The starting design is an antibody Fv, made of a VH and a VL domain, modelled against a HalOD1 output domain-containing protein from an unclassified Haladaptatus. The target sequence may represent a single domain of that protein.

Target sequence: MCANRASAVALEALVQYDDLDLDEMGLRLYDLVDPEALDSLFCHQEESAPSVEFEVCDATVHVWQSDGEIRARVNDEHD

Starting design: VH: EVQLVESGGGLVQPGGSLRLSCAASGYTFTDLIYHWVRQAPGKGLEWVGMIDPKKGEIRFNPNFKDRFTISADTSKNTAYLQMNSLRAEDTAVYYCATSKAVRLPLEYWGQGTLVTVSS VL: DIQMTQSPSSLSASVGDRVTITCKSSQSLFHEYLNVDLLAWYQQKPGKAPKLLIYWGDVLQSGVPSRFSGSGSGTDFTLTISSLQPEDFATYYCQQFYSTPWTFGQGTKVEIK

Predicted structure:
């Protein structure tokens, strides 16, 4: 339905984050967040700025929409 | 945006050596993985190898490991392919290409540099 | 080494045609932890470098027209051009990046009929 999938954008950020190796850790993206639900949340055209965060080990994945584009980043913030 | 410029190709006799350079700009050099891909005239694409300058990790196609080496100089934002003991079958256009991670594709490509190995 | 086999080796088509190109790998390219297939498609015109079209089996690269799509999973993959345009006459390569050495299919040349 939507051209860009938020789950793919999140995964791109995760695979570029050198301190995590999902297959070494035995973690699946589906174990951390529902990719269909994530994709549906960012597909609603009436929502102006959805934002989601979830944790992967000691890192935080932030997915948000800005200027009509879905963006993601990974931070290892602990407070 | 990422720009890749290859240089160092040319005509060389069998048994000779060449060093190819891939000058990169438009992105933090150490955040990319640098690949060499070659294409013989009228043929398909063949992956030669790669270097991740951040991790210092190098991987080769086994067909080239004994004759080719890959390196990078972060102070010059340049990746290198050293080719030794060249043979006629090494005649090809050599491309530099980059990926942002080993599980991401070859997103940016240079124009290539031609290597001709002939008597 | 993972072998990549494309079919057909060449095809002739007219502007506006729907074109499909298949790619088979000698082993599964599906990464169960990432939940994607580690397969890309490239377009190459004569004298030019390859251009990325699709990655992870079905994700369209930014700036690539929506008439291009990828499908399939595991070992069997398809590139589809829904309505062929004059600028689409080129050679197309699939490529696995599941394990080194990374390997390409032998290419499919799409020619004007």
């Amino acid at each position: 339905m939507c051209a860009n999938r938020a789950s793919a954008v999140a995964l791109e950020a995760l695979v570029q984050y050198d301190d995590l190796d999902l297959d070494e850790m035995g973690l699946r993206l589906y174990d951390l967040v529902d990719p269909e639900a994530l994709d549906s949340l960012f597909c609603h055209q009436e929502e102006s700025a959805p934002s989601v965060e979830f944790e992967v080990c000691d890192a935080t994945v932030h997915v948000w929409q800005s200027d009509g584009e879905i963006r993601a980043r990974v931070n290892d913030e602990h407070d | 945006e990422v720009q890749l410029v290859e240089s160092g190709g040319g005509l060389v006799q069998p048994g000779g050596s060449l060093r190819l350079s891939c000058a990169a700009s438009g992105y933090t050099f150490t955040d990319l993985i640098y690949h060499w891909v070659r294409q013989a005239p009228g043929k398909g694409l063949e992956w030669v190898g790669m270097i991740d300058p951040k991790k210092g990790e190098i991987r080769f196609n086994p067909n080239f490991k004994d004759r080719f080496t890959i390196s990078a100089d972060t102070s010059k934002n340049t990746a290198y392919l050293q080719m030794n003991s060249l043979r006629a079958e090494d005649t090809a256009v050599y491309y530099c290409a980059t990926s942002k991670a080993v599980r991401l594709p070859l997103e940016y490509w240079g124009q290539g540099t031609l290597v001709t190995v002939s008597s | 080494d993972i072998q990549m086999t494309q079919s057909p080796s060449s095809l002739s088509a007219s502007v506006g045609d729907r074109v499909t190109i298949t790619c088979k790998s000698s082993q599964s390219l599906f990464h169960e932890y990432l939940n994607v297939d580690l397969l890309a498609w490239y377009q190459q015109k004569p004298g030019k470098a390859p251009k990325l079209l699709i990655y992870w089996g079905d994700v369209l690269q930014s700036g690539v027209p929506s008439r291009f799509s990828g499908s399939g999973s595991g070992t069997d993959f398809t590139l589809t051009i829904s309505s062929l345009q004059p600028e689409d006459f080129a050679t197309y390569y699939c490529q696995q990046f599941y394990s080194t050495p990374w390997t390409f299919g032998q290419g499919t040349k799409v020619e004007i009929k």

Residues are numbered sequentially along each chain, not by an antibody numbering scheme. All structures and outcomes here are computed, and none rests on a measurement of affinity.

The Fv sits against a target helix bearing Ala8, Leu11, Glu12, Val15 and Gln16. CDR-H3 covers the Val15 and Gln16 end, while VL Trp56 lies over Ala8, Leu11 and Glu12. CDR-L1 reaches from Leu11 to the stretch between Leu22 and Tyr30. Salt bridges surround these contacts, joining VH Lys54 to target Asp18, VH Arg103 to Asp23, VL Glu32 to Arg28 and VL Asp58 to Arg5.

## VL Leu34Ile

The predicted outcome of VL Leu34Ile is essentially no change in engagement of the target. In CDR-L1, leucine rests against a hydrophobic patch formed by target Leu11, Val15 and Leu22. Isoleucine, which branches closer to the backbone, keeps Leu11 and Val15 but misses Leu22. The remaining nonpolar contact appears sufficient in this setting, and the starting design is retained.

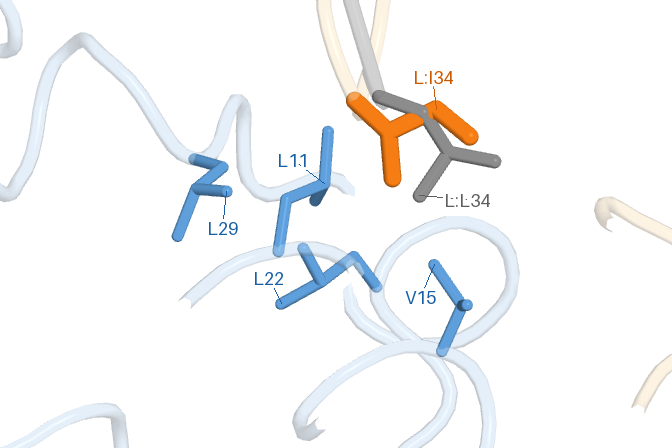
VL Leu34Ile near target Leu11, Val15, Leu22 and Leu29, with the old side chain gray, the new one orange and target residues blue. Each close-up shows one of several predicted models, with close polar atoms joined by dashes; a bond that most other predictions lack is treated as absent in the text.

## VH Leu104Phe

The VH Leu104Phe variant's predicted affinity sinks below that of the starting design. This CDR-H3 leucine lies against target Glu12, Val15 and Gln16. With phenylalanine, the complex cannot be modelled reliably, so the new contacts are unknown. A rigid ring may be too bulky so close to the helix, and leucine stays.

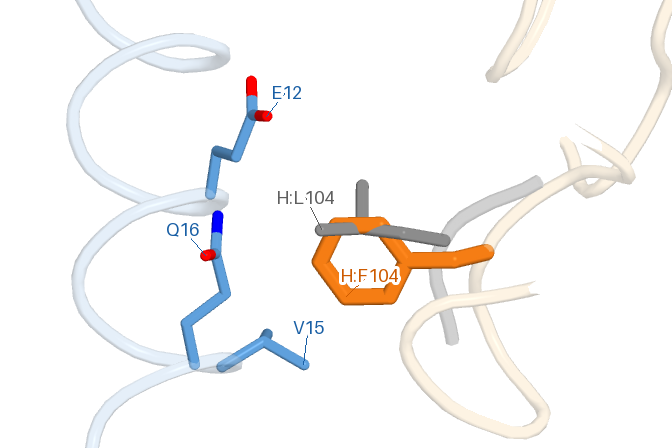
VH Leu104Phe with target Glu12, Val15 and Gln16.

## VH Ala101Lys

With VH Ala101Lys, binding is predicted to improve. Alanine in CDR-H3 touches target Val15 and Gln16. Lysine preserves those contacts and adds a salt bridge to Asp18, a plausible source of the gain: its hydrocarbon stem suits the helix surface while its charged tip reaches the acidic loop beyond.

Elsewhere, VL Asn35 gains contact with target Leu29 and the VL Leu60 backbone forms a hydrogen bond to Asn4, while VH Lys100 leaves Gln16 and VL Trp56 leaves Ala8. This variant becomes the best design so far.

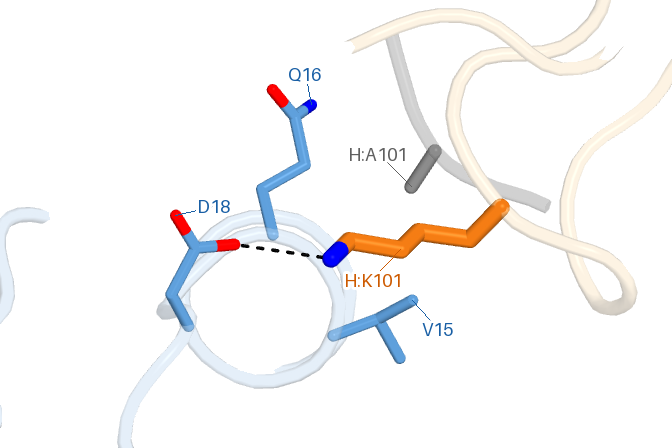
VH Ala101Lys with target Val15, Gln16 and Asp18.

## VH Arg103Lys

For VH Arg103Lys, the affinity prediction is an improvement over the best design so far. Both residues form a salt bridge from CDR-H3 to target Asp23, so the contacts do not explain the difference. Lysine's compact charged group may fit more easily beside CDR-L1, which also engages Asp23. The mutation is carried forward with VH Lys101.

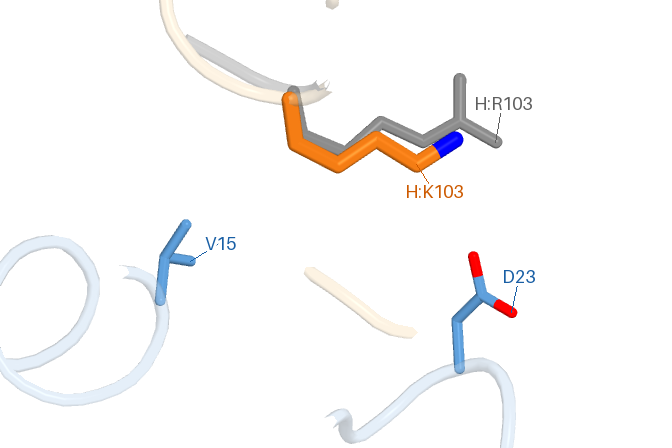
VH Arg103Lys with target Val15 and Asp23.

## VL Tyr33Leu

VL Tyr33Leu is a predicted loss for binding. The CDR-L1 tyrosine lies along target Asp23, Gly26, Leu27 and Arg28, and its backbone is hydrogen-bonded to that of Leu29. Leucine keeps all of this except the Leu27 contact. That small difference need not be the cause, as a branched side chain may simply sit less comfortably against this loop than a flat ring. Tyrosine is kept.

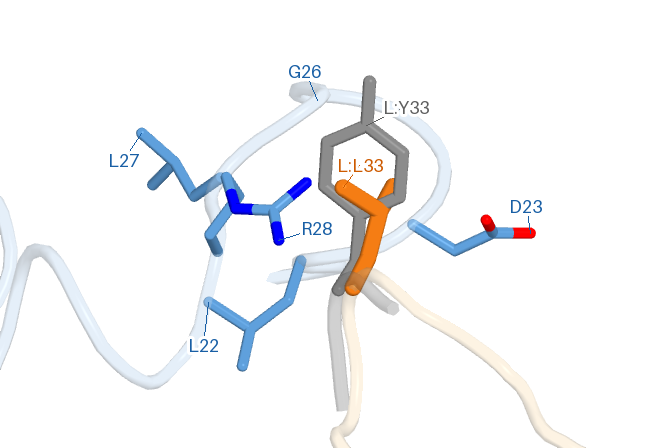
VL Tyr33Leu with target Leu22, Asp23, Gly26, Leu27 and Arg28.

## VL Tyr55Leu

The computed outcome of VL Tyr55Leu is weaker engagement of the target. This framework tyrosine both rests against target Glu12 and forms a hydrogen bond with it. Leucine is shorter, has no hydroxyl and only grazes the glutamate. Depriving the carboxylate of a polar partner probably accounts for the loss, and the mutation is dropped.

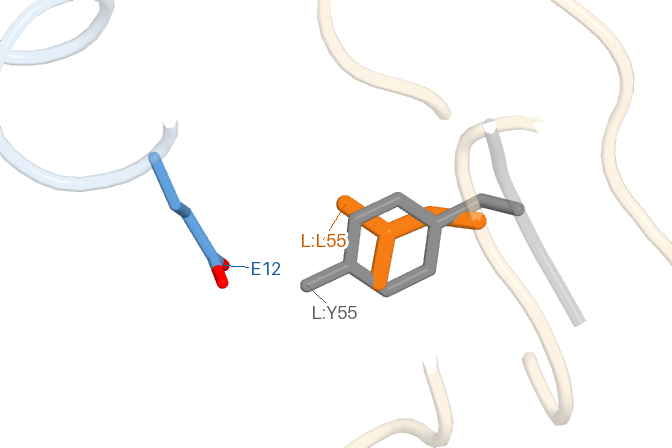
VL Tyr55Leu with target Glu12.

## VL Leu34Tyr

The VL Leu34Tyr variant's predicted affinity stays about level with the best design so far. In this background, leucine contacts target Leu11 and Leu22. Tyrosine extends to Val15 and Asp23 as well, and forms hydrogen bonds to Asp21 and the Leu22 backbone. The richer interface brings no evident advantage, perhaps because the new bonds only repay the cost of displacing water from polar groups. Leucine remains.

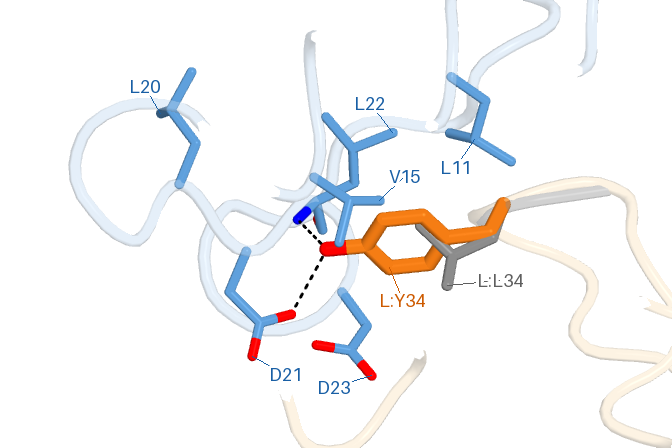
VL Leu34Tyr with target Leu11, Val15, Leu20, Asp21, Leu22 and Asp23.

## VL His31Tyr

With VL His31Tyr, modelled binding worsens. Like histidine, tyrosine at this CDR-L1 position touches target Asp23 and forms a hydrogen bond with it. However, VH Lys103 loses its salt bridge to the same aspartate, VL Leu34 loses Leu22 and VL Asn35 loses Leu29. The larger ring seems to preserve its own contact at its neighbours' expense, and it is not adopted.

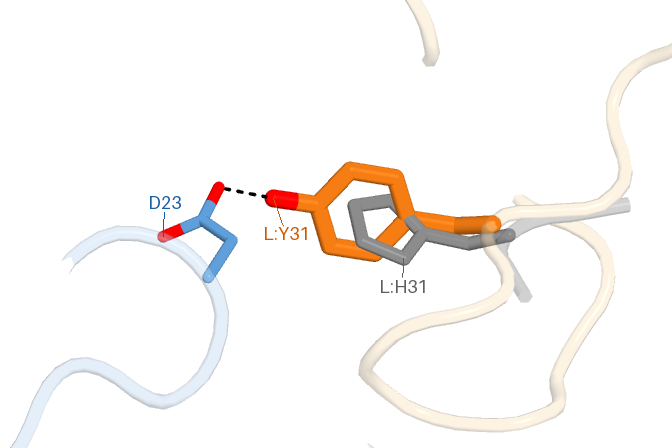
VL His31Tyr with target Asp23.

## VL Leu34Arg

For VL Leu34Arg, the affinity prediction is a steep decline from the best design so far. Leucine's contacts with target Leu11 and Leu22 give way to a complex with no dependable modelled arrangement. Although Asp21 and Asp23 are nearby, the position faces a hydrophobic patch, where burying a charge is likely to be costly. The variant is set aside.

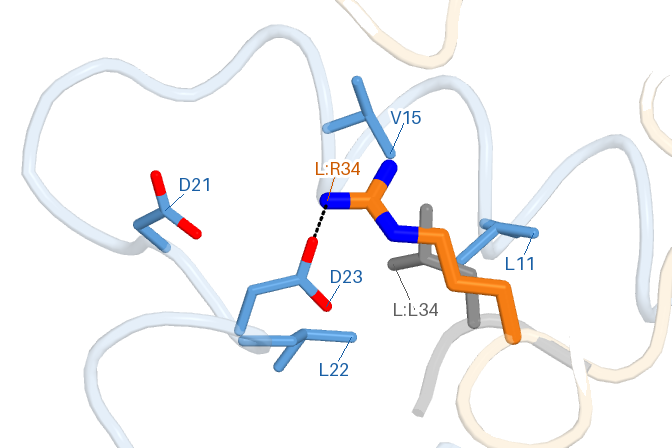
VL Leu34Arg with target Leu11, Val15, Asp21, Leu22 and Asp23.

## VL Val59Asn

VL Val59Asn is a large predicted loss for binding. Valine in CDR-L2 sits against target Asn4, whereas asparagine only brushes Arg5 and Ala8. The adjacent hydrogen bond from the VL Leu60 backbone to Asn4 also disappears. Valine's compact, branched shape may help to seat this loop beside the target's N-terminal segment, and it is retained.

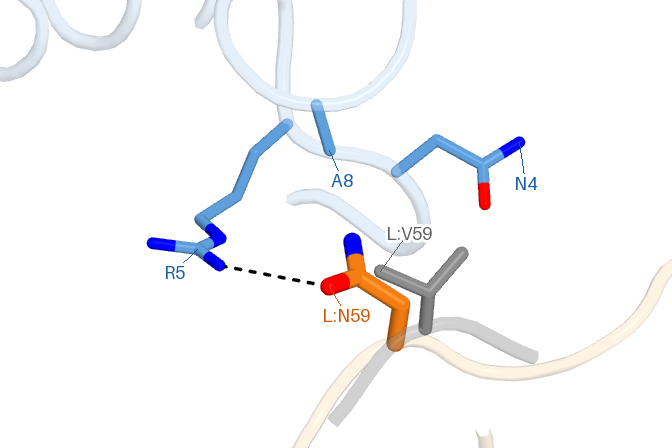
VL Val59Asn with target Asn4, Arg5 and Ala8.

## VH Lys103Leu

The predicted outcome of VH Lys103Leu is a loss of engagement. Leucine cannot form the salt bridge to target Asp23 and makes only marginal contact with Val15. VL Tyr33 also loses Leu27, and VL Val59 loses Asn4. Since arginine and lysine both pair with Asp23, the position appears to call for a positive charge, and lysine stays.

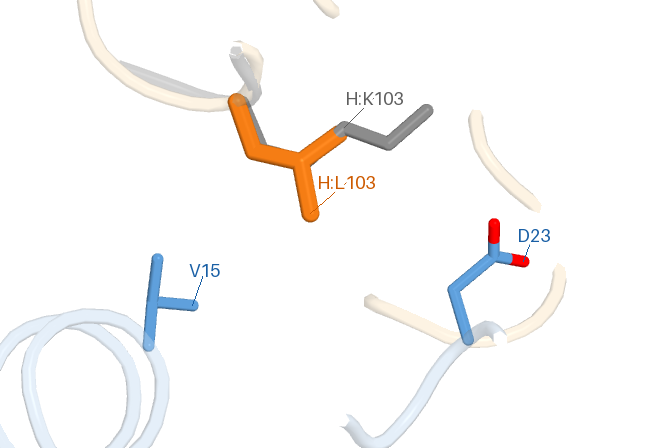
VH Lys103Leu with target Val15 and Asp23.

## VL Val59Phe

The VL Val59Phe variant's computed affinity falls below that of the best design so far. Phenylalanine keeps valine's contact with target Asn4 and spreads onto Ala8, Val9 and Glu12. Meanwhile, VL Tyr55 no longer rests against Glu12, and VH Leu104 loses Gln16. The ring may gain surface by shifting the Fv on the helix, and the mutation is discarded.

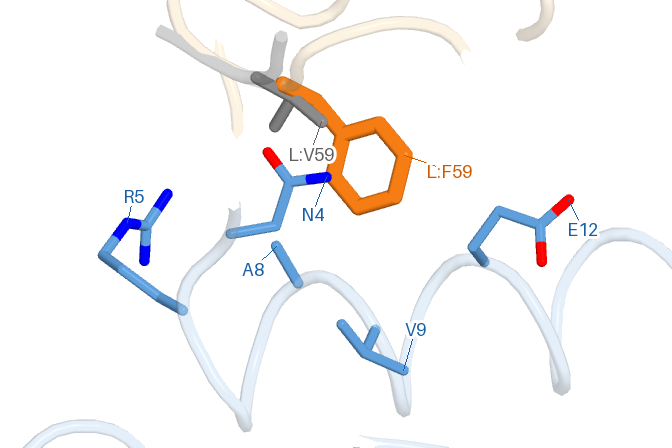
VL Val59Phe with target Asn4, Arg5, Ala8, Val9 and Glu12.

## VL Leu34Ile with VH Lys101 and Lys103

When VL Leu34Ile is made in the design carrying both new lysines, predicted binding worsens. Isoleucine contacts target Leu11 and Leu22 just as leucine does, but VL Asn35 loses Leu29 and VL Val59 loses Asn4. The local contacts offer no explanation, though the distant changes suggest a shift in seating. A mutation that is neutral in the starting design can thus carry a predicted cost in another background. Leucine is kept.

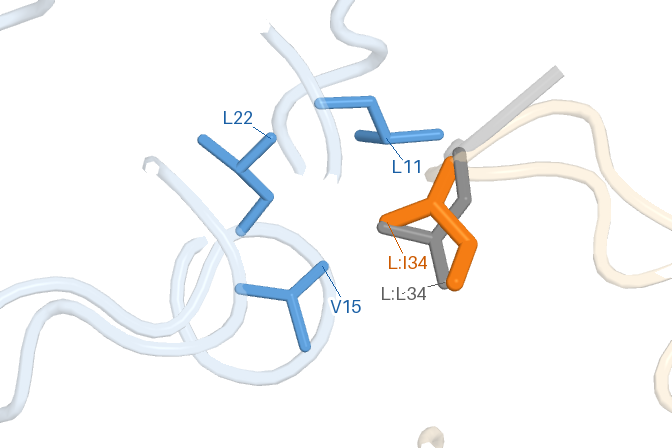
VL Leu34Ile with target Leu11, Val15 and Leu22.

## VL Tyr33Ser

For VL Tyr33Ser, the affinity prediction shows no real departure from the best design so far. Serine gives up the ring's contacts with target Asp23, Gly26, Leu27 and Arg28, keeping only the main-chain hydrogen bond to Leu29. Lost surface is therefore a poor explanation for the earlier leucine result. The backbone pairing may matter more than the ring, although the contacts leave unclear why serine is tolerated and leucine is not. Tyrosine remains.

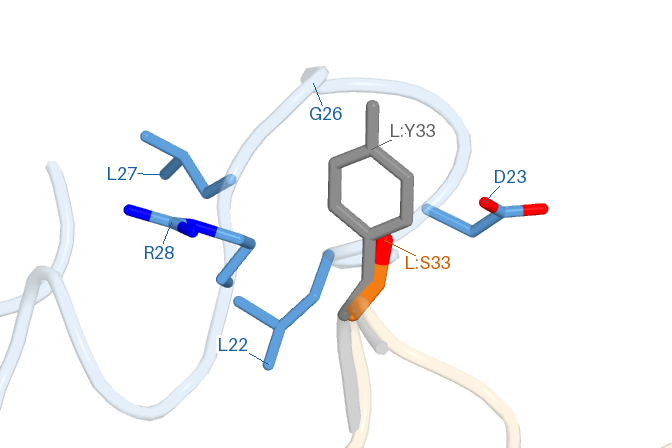
VL Tyr33Ser with target Leu22, Asp23, Gly26, Leu27 and Arg28.

## VL His31Asn

VL His31Asn is a predicted gain for binding. Asparagine retains the hydrogen bond to target Asp23 without the additional close contact that histidine makes. Together with the tyrosine result, this suggests that a small donor serves best, perhaps by leaving room for VH Lys103 at the same carboxylate. The mutation joins the two lysines in the best design so far.

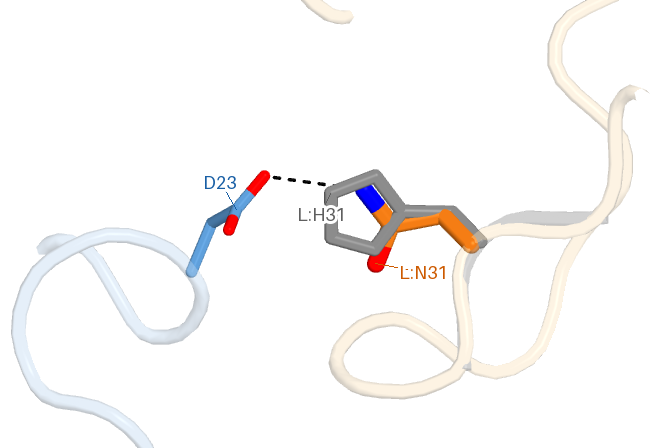
VL His31Asn with target Asp23.

## VH Val102Pro

The computed outcome of VH Val102Pro is no appreciable change in engagement. Neither residue makes persistent contact with the target. Proline restricts the backbone, but CDR-H3 apparently accommodates it between the two lysines without benefit or penalty. Valine is retained.

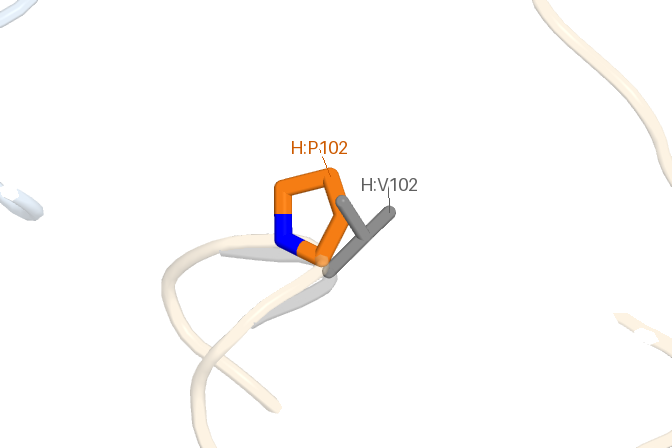
VH Val102Pro, with no target residue near enough to be drawn.

## VL Val59Leu

The VL Val59Leu variant's predicted affinity sinks far below that of the best design so far. Leucine keeps the contact with target Asn4 and adds Ala8, so the contacts do not account for the decline. Asparagine, phenylalanine and leucine all lack valine's branching next to the backbone, which suggests that shape matters here beyond hydrophobicity. Valine stays.

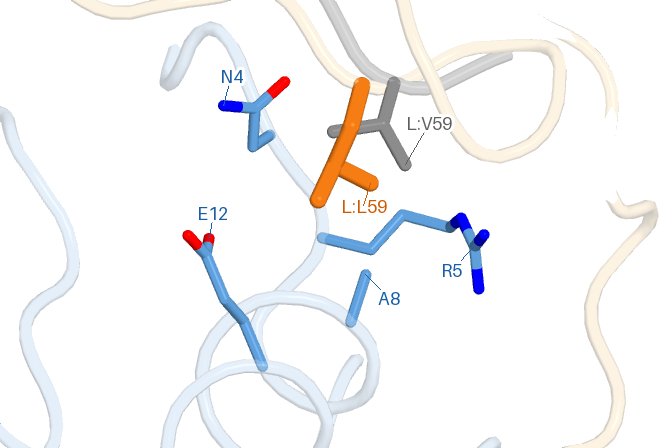
VL Val59Leu with target Asn4, Arg5, Ala8 and Glu12.

## VL Leu34Pro

With VL Leu34Pro, modelled binding worsens sharply. Proline keeps leucine's contacts with target Leu11 and Val15 but loses Leu22. Around it, VL Asn31 loses its hydrogen bond to Asp23, VL Tyr33 its backbone pairing with Leu29, and VL Val36 its contact with Leu11. New contacts from VH Lys100 to Gln16 and VL Asn35 to Arg28 do not compensate. Proline probably distorts CDR-L1, and it is not carried forward.

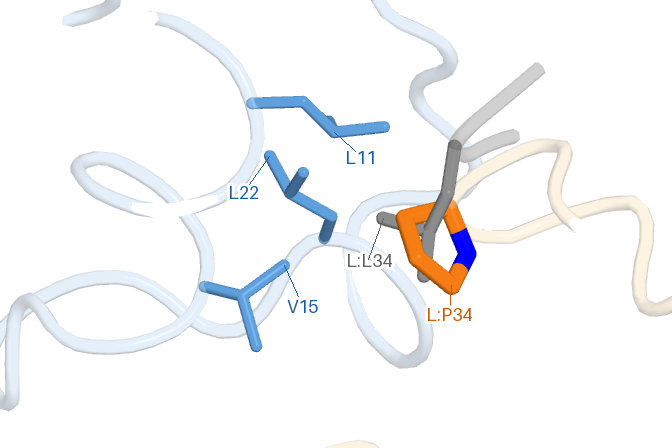
VL Leu34Pro with target Leu11, Val15 and Leu22.

## The resulting design and the target's preferences

The best design overall carries VH Ala101Lys, VH Arg103Lys and VL His31Asn. It is predicted to bind far better than the starting design, although confidence in its modelled interface is only moderate.

Final design: VH: EVQLVESGGGLVQPGGSLRLSCAASGYTFTDLIYHWVRQAPGKGLEWVGMIDPKKGEIRFNPNFKDRFTISADTSKNTAYLQMNSLRAEDTAVYYCATSKKVKLPLEYWGQGTLVTVSS VL: DIQMTQSPSSLSASVGDRVTITCKSSQSLFNEYLNVDLLAWYQQKPGKAPKLLIYWGDVLQSGVPSRFSGSGSGTDFTLTISSLQPEDFATYYCQQFYSTPWTFGQGTKVEIK

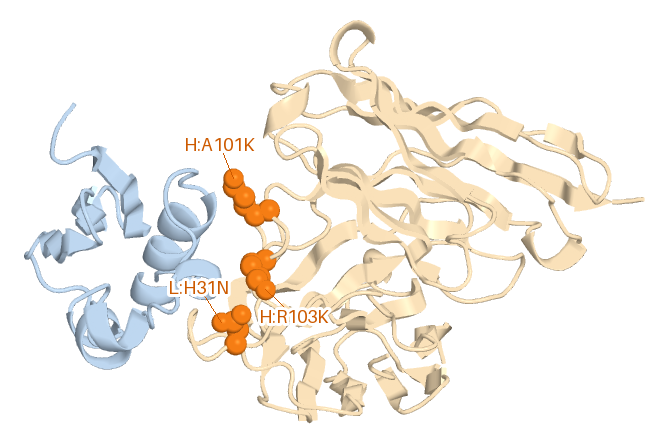
The whole final complex, with the target pale blue, the binder pale orange and side chains that differ from the start as orange spheres.

The predictions favor a nonpolar centre bordered by matched polar partners. VL Leu34, VL Val36, VL Trp56 and VH Leu104 cover the surface around target Leu11 and Val15, with leucine a dependable choice at VL 34 and VH 104. At the acidic margin, the models favor lysine at VH 101 for Asp18, lysine at VH 103 with a small hydrogen-bond donor at VL 31 for Asp23, and tyrosine at VL 55 for Glu12. The salt bridges from VH Lys54, VL Glu32 and VL Asp58 persist but are untested, as is a possibly repulsive approach of VH Asp31 to target Asp18.

Backbone geometry also appears important: CDR-L1 pairs with target Leu29 through VL 33, where tyrosine or serine serves, and CDR-L2 meets Asn4 best with valine at VL 59. The predictions disfavor arginine or proline at VL 34, larger rings at VL 31 or VH 104, leucine at VL 33, and removal of the polar partners of Glu12 and Asp23. Above all, they favor side chains that meet the target's charges while leaving neighbouring contacts intact, over those that merely touch more of its surface.